Reshaping an antibody interface against an ArsR family regulator

The site on this bacterial DNA-binding transcriptional regulator of the ArsR family posed a problem of mixed chemistry. Across its helices, strands and loops, tyrosines and small hydrophobic side chains lay among lysines, carboxylates and glutamines. An antibody had to cover the nonpolar surface while giving partners to any polar groups it removed from water.

Target sequence: MELLEYHAKALKELGHPARLAVYKRLSKAGYQGLPVGSLQKELGIPGSTLSHHLSALMAAGLVKQQRDGRTLFCIAQYDRFDALVAYLQDQCCADEQ

Starting antibody Fv: VH: QVQLQESGPGLVKPSETLSLTCTVSGFSYKHYNDHWVRQAPGKGLEWLGVIDYRGTAYYNTPFTSRLTISVDTSKNQFSLKLSSVTAADTAVYYCARTYGGYFAHWGQGTLVTVSS VL: EIVLTQSPDFQSVTPKEKVTITCRASQSVFEQLHWYQQKPDQSPKLLIKHASLLASGIPSRFSGSGSGTDFTLTINSLEAEDAATYYCQQDVMIEPTFGQGTKLEIK

All structures and outcomes here are computed predictions, and none was tested experimentally. Antibody residues are marked HC or LC for heavy or light chain, and are numbered sequentially along each chain. Each mutant was built on the current lead, initially the starting Fv, and compared with it.

In the computational screen, HC G101Y was predicted to weaken binding. HC Gly101, in CDR-H3, had only grazed target Lys64 and Asp79, and the mutant could not be placed reliably on the target. The loop may have needed glycine's small size or flexibility, and the glycine stayed.

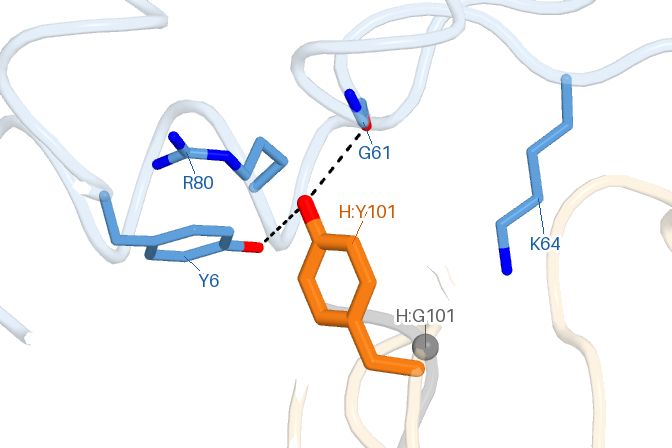
HC G101Y is shown with the old residue in gray, the new in orange, and target Tyr6, Gly61, Lys64 and Arg80 in blue. Each close-up shows one of several predicted models, with close polar atoms joined by dashes; the text counts only contacts that most of the models share.

Modeled next was HC Y53L with LC L53V, which appeared to leave binding about the same. HC position 53, in CDR-H2, made no lasting contact with either side chain. In CDR-L2, LC Leu53 had rested against target Met1 and Glu2, whereas valine reached only Met1. LC Gln32 gained a hydrogen bond to the target Ala59 backbone, but the pair was not kept.

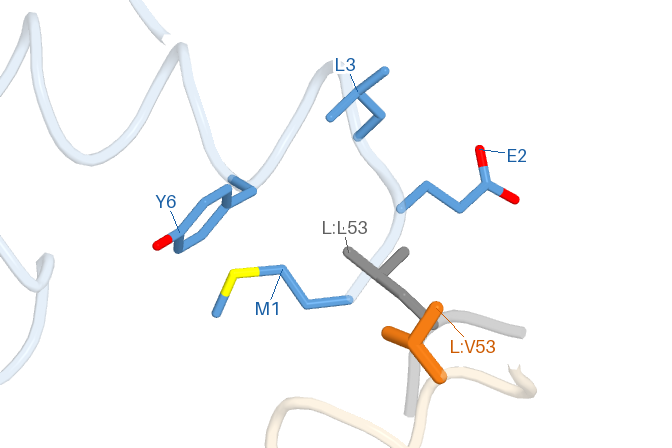
LC L53V is shown with target Met1, Glu2, Leu3 and Tyr6.

With HC Y58D and LC V92Y, predicted binding weakened sharply. HC Tyr58 in CDR-H2 had hydrogen-bonded to the backbone of target Tyr31, and LC Val92 in CDR-L3 had paired backbone to backbone with target Gln65. No dependable complex emerged to show which substitution did the harm, and both were dropped.

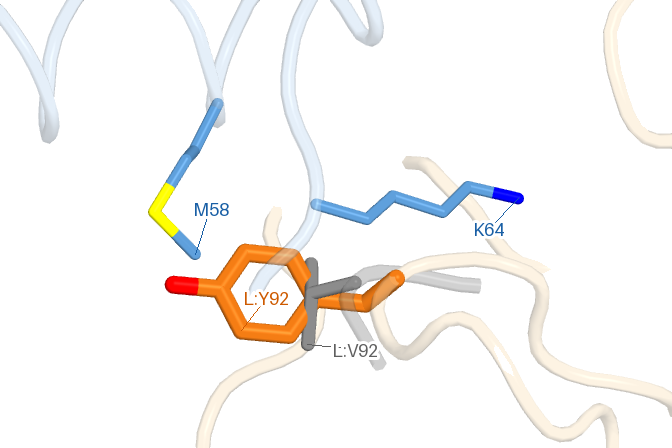
LC V92Y is shown with target Met58 and Lys64.

HC N33L with LC V92L was predicted to strengthen binding. In CDR-H1, HC Asn33 had scarcely reached target Asp79, while leucine lay against both Asp79 and Tyr31. LC Leu92 gave up the backbone bond to target Gln65 and met Met58 instead. Nearby, HC Asp52 and HC Tyr53 engaged target Tyr78, and HC Thr56 reached target Gln32. Better nonpolar packing was a plausible cause, though the credit belonged to the pair. This mutant became the current lead.

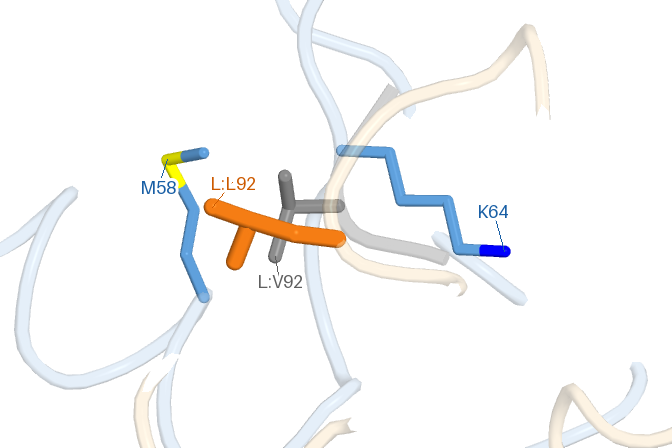
LC V92L is shown with target Met58 and Lys64.

When LC D91F was modeled, it appeared to impair binding severely. LC Asp91, in CDR-L3, had sat against target Lys64 and hydrogen-bonded to it through its own backbone. The mutant had no convincing bound arrangement and was discarded. A bulky neutral ring probably suited the lysine's surroundings much less than a small carboxylate did.

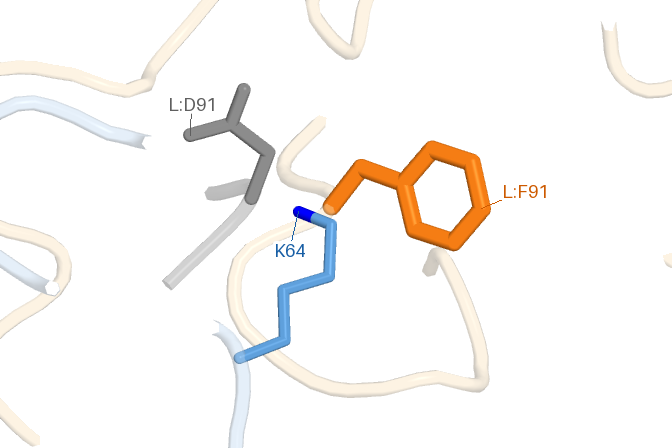
LC D91F is shown with target Lys64.

With HC H31K, computed binding improved. Lysine kept this CDR-H1 position against target Tyr78 and Asp82 but lost the histidine's hydrogen bonds to Asp82. Also gone were the contact of HC Tyr29 with target Ala86 and a backbone bond from HC Gly100 to target Tyr6. The contacts therefore did not explain the gain, although a positive charge near Asp82 may have helped. The substitution joined the current lead.

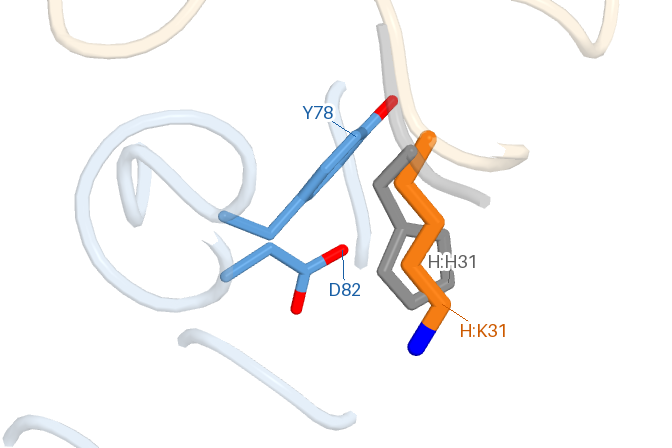
HC H31K is shown with target Tyr78 and Asp82.

The screen predicted much weaker binding for HC T56M with LC L53W. In CDR-H2, methionine touched target Tyr31 and Gln32 as threonine had. Tryptophan kept target Glu2 and Leu3 and traded Met1 for Tyr6. LC Gln32 gained a bond to the target Met58 backbone, but HC Tyr99 in CDR-H3 lost its hold on target Asp82 and Ala83, suggesting that added bulk had shifted the antibody. Neither substitution was retained.

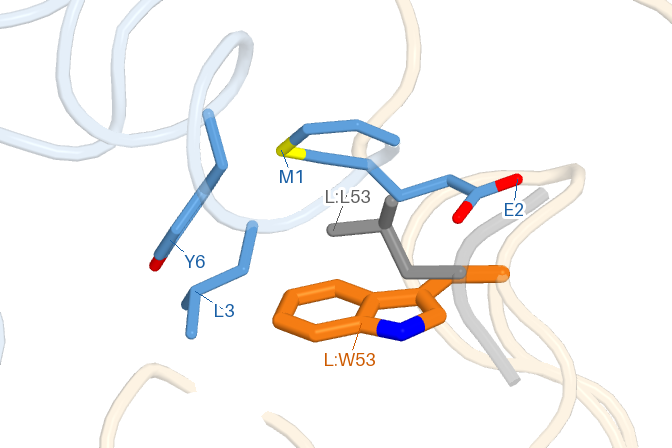
LC L53W is shown with target Met1, Glu2, Leu3 and Tyr6.

Modeled on its own, LC L53D appeared to impair binding. Leucine had covered target Met1, Glu2 and Leu3, whereas aspartate touched only Glu2, a residue of like charge. LC Glu31 picked up target Met1, but HC Tyr99 again lost target Asp82. Reduced nonpolar contact and charge repulsion were both reasonable explanations, and the current lead stood.

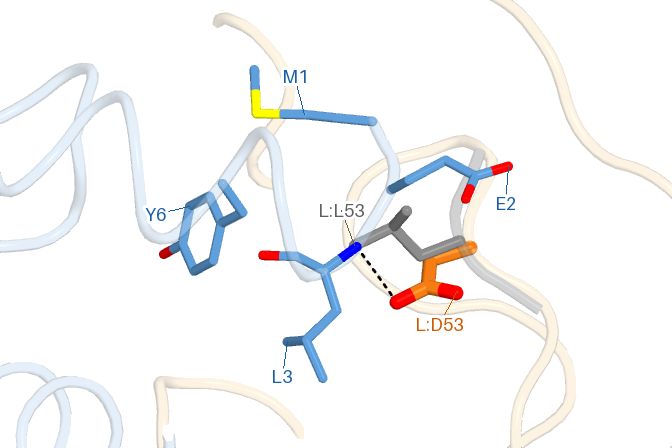
LC L53D is shown with target Met1, Glu2, Leu3 and Tyr6.

With HC Y58T and LC S52T, predicted binding fell steeply. HC Tyr58 had spanned target Tyr31, Gln66 and Ile75 while bonding to the Tyr31 backbone, and LC Ser52 in CDR-L2 had merely brushed target Met1. Losing the ring seemed the likelier cause, but it was not tested alone and the mutant's placement was uncertain. The pair was rejected.

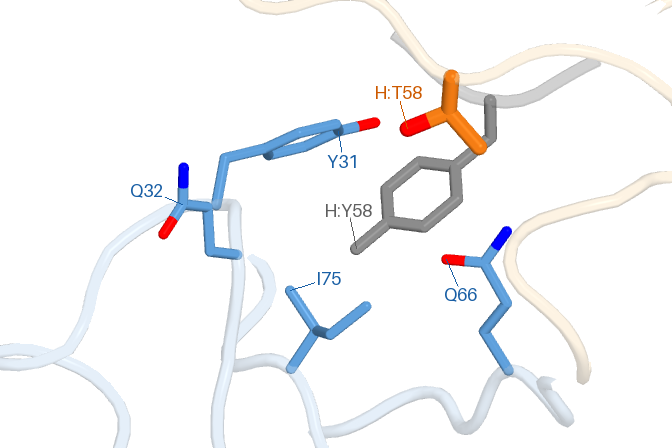
HC Y58T is shown with target Tyr31, Gln32, Gln66 and Ile75.

HC Y53V with LC I94W was predicted to weaken binding greatly. HC Tyr53 by now leaned on target Tyr78, and LC Ile94 in CDR-L3 nestled among target Tyr31, Lys64, Gln66 and Ile75. Tryptophan may have been too large for that space, although no trustworthy complex was available to show it. The current lead was unchanged.

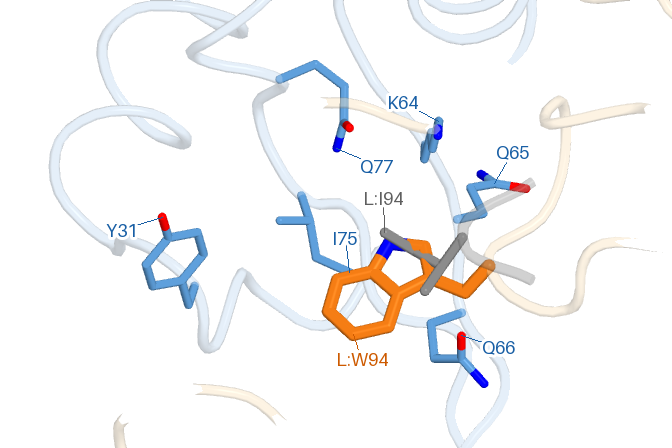
LC I94W is shown with target Tyr31, Lys64, Gln65, Gln66, Ile75 and Gln77.

The next model carried LC I94F, which appeared to impair binding badly. Phenylalanine kept target Tyr31 and Ile75 and made a backbone bond with Gln65, but no longer lay against Lys64 or Gln66. HC Tyr53 and HC Thr56 also came away from the target. This single substitution suggested that a flat ring fitted the site less well than branched isoleucine, which was retained.

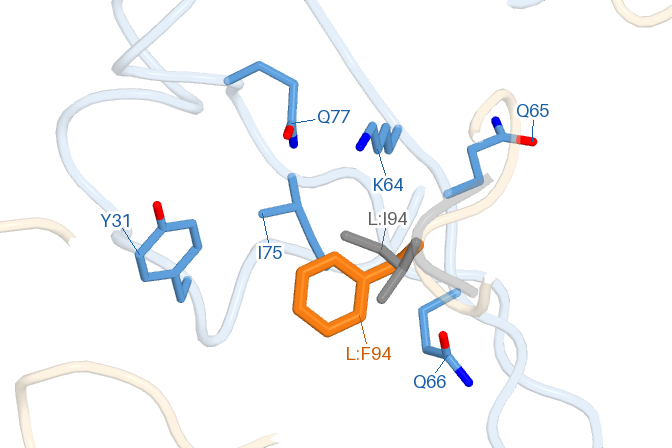
LC I94F is shown with target Tyr31, Lys64, Gln65, Gln66, Ile75 and Gln77.

With HC D52M and LC M93Y, modeled binding became far weaker. HC Asp52 in CDR-H2 had contacted target Tyr31 and Tyr78, hydrogen-bonding to the latter, while LC Met93 in CDR-L3 had only skimmed target Met58, Lys64 and Gln65. Methionine would be a poor replacement in that bond, but without a well-defined complex the cause remained open. Both substitutions were set aside.

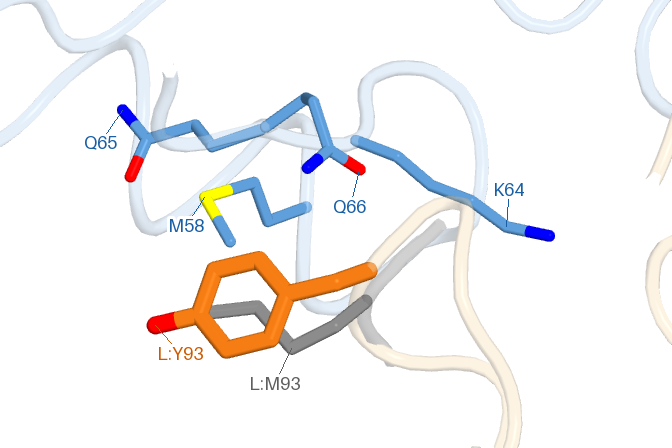
LC M93Y is shown with target Met58, Lys64, Gln65 and Gln66.

In the screen, HC L33F with LC L53N was predicted to weaken binding markedly. HC Leu33 had fitted against target Tyr31 and Asp79, and LC Leu53 against the target's N terminus. Crowding at the first site or polarity at the second could have been responsible. The mutant could not be positioned with confidence and went no further.

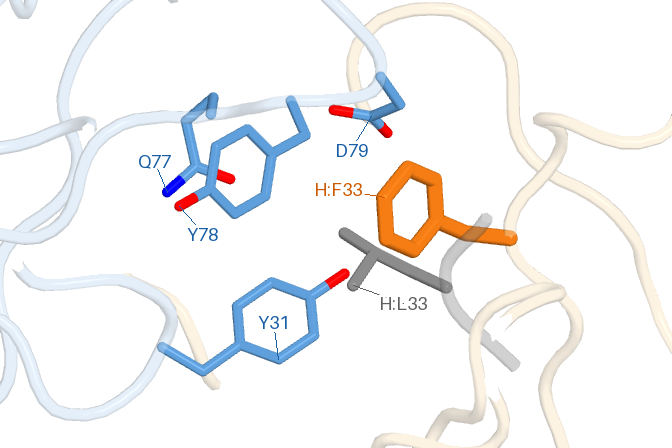
HC L33F is shown with target Tyr31, Gln77, Tyr78 and Asp79.

Modeled together, LC L53I and LC P96E appeared to enhance binding. Isoleucine sat further along the target's first helix, against Glu2, Glu5 and Tyr6. In CDR-L3, where proline had made no consistent contact, glutamate formed a salt bridge with target Lys64. HC Tyr99, HC Gly100 and HC Gly101 gained hydrogen bonds to target Asp82, Tyr6 and Asp79, respectively, while LC Gln32 and LC His50 lost theirs to target Ala59 and Tyr6. The salt bridge was an attractive explanation, but neither substitution was isolated. Both entered the current lead.

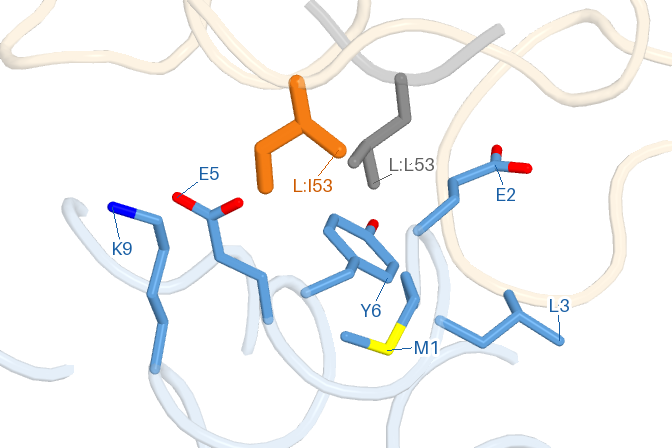
LC L53I is shown with target Met1, Glu2, Leu3, Glu5, Tyr6 and Lys9.

With HC K31H and HC L33N, both returns to the starting residues, predicted binding dropped sharply. Histidine regained a hydrogen bond to target Asp82, but asparagine made only glancing contact with target Tyr31, Gln77 and Asp79. HC Thr56 and HC Tyr58 lost target Gln32, and HC Tyr99 lost its bond to the target Asp82 backbone. Hydrogen bonds recovered by LC Gln32 and LC Asp91 evidently did not compensate, and the reversions were discarded.

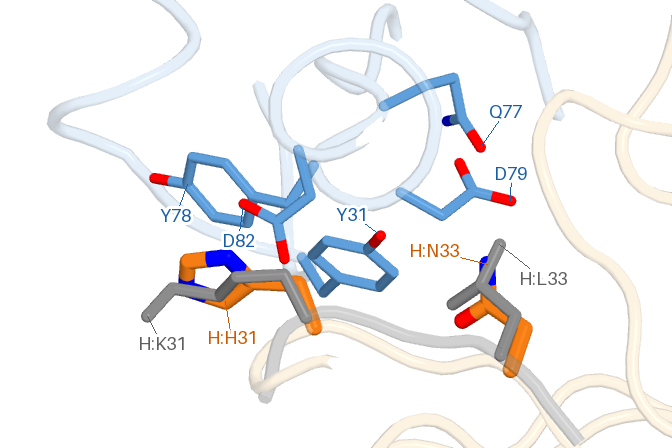
HC K31H and HC L33N are shown with target Tyr31, Gln77, Tyr78, Asp79 and Asp82.

The best design overall carried HC H31K, HC N33L, LC L53I, LC V92L and LC P96E. It was predicted to bind far better than the starting Fv, through a confidently modeled interface.

Final sequence: VH: QVQLQESGPGLVKPSETLSLTCTVSGFSYKKYLDHWVRQAPGKGLEWLGVIDYRGTAYYNTPFTSRLTISVDTSKNQFSLKLSSVTAADTAVYYCARTYGGYFAHWGQGTLVTVSS VL: EIVLTQSPDFQSVTPKEKVTITCRASQSVFEQLHWYQQKPDQSPKLLIKHASILASGIPSRFSGSGSGTDFTLTINSLEAEDAATYYCQQDLMIEETFGQGTKLEIK

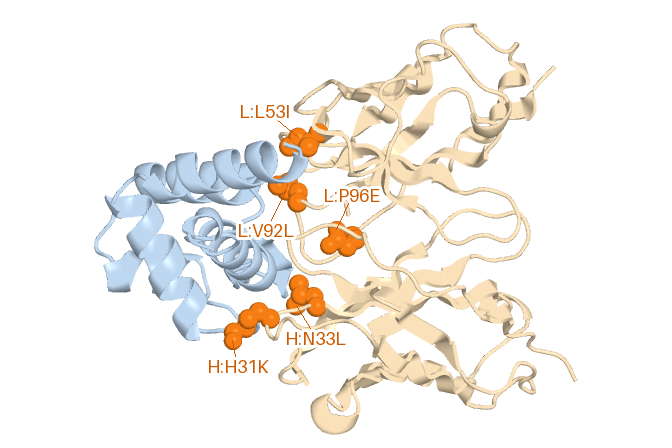
The whole final complex is shown with the target in pale blue, the antibody in pale orange, and side chains that differ from the start as orange spheres.

Taken together, the predictions favored moderately sized aliphatic side chains at the packing sites: HC Leu33 against target Tyr31 and Asp79, LC Leu92 against target Met58, LC Ile94 between target Tyr31 and the strand residues, and isoleucine or leucine at LC position 53 along the first helix. They also favored complementary charge, with LC Asp91 and LC Glu96 around target Lys64 and HC Lys31 beside target Asp82. The preferred interface kept HC Tyr58 across target Tyr31, Gln66 and Ile75, HC Asp52 bonded to target Tyr78, and HC Tyr99 with its neighboring glycines bonded to target Asp82, Asp79 and Tyr6.

The clearest things to avoid, each predicted from a single substitution, were aromatic rings at HC position 101 and LC positions 91 and 94, and aspartate at LC position 53. Shortening HC Tyr58 or replacing HC Asp52 was also disfavored, though that evidence, like the case for the new leucines and LC Glu96, came only from paired substitutions.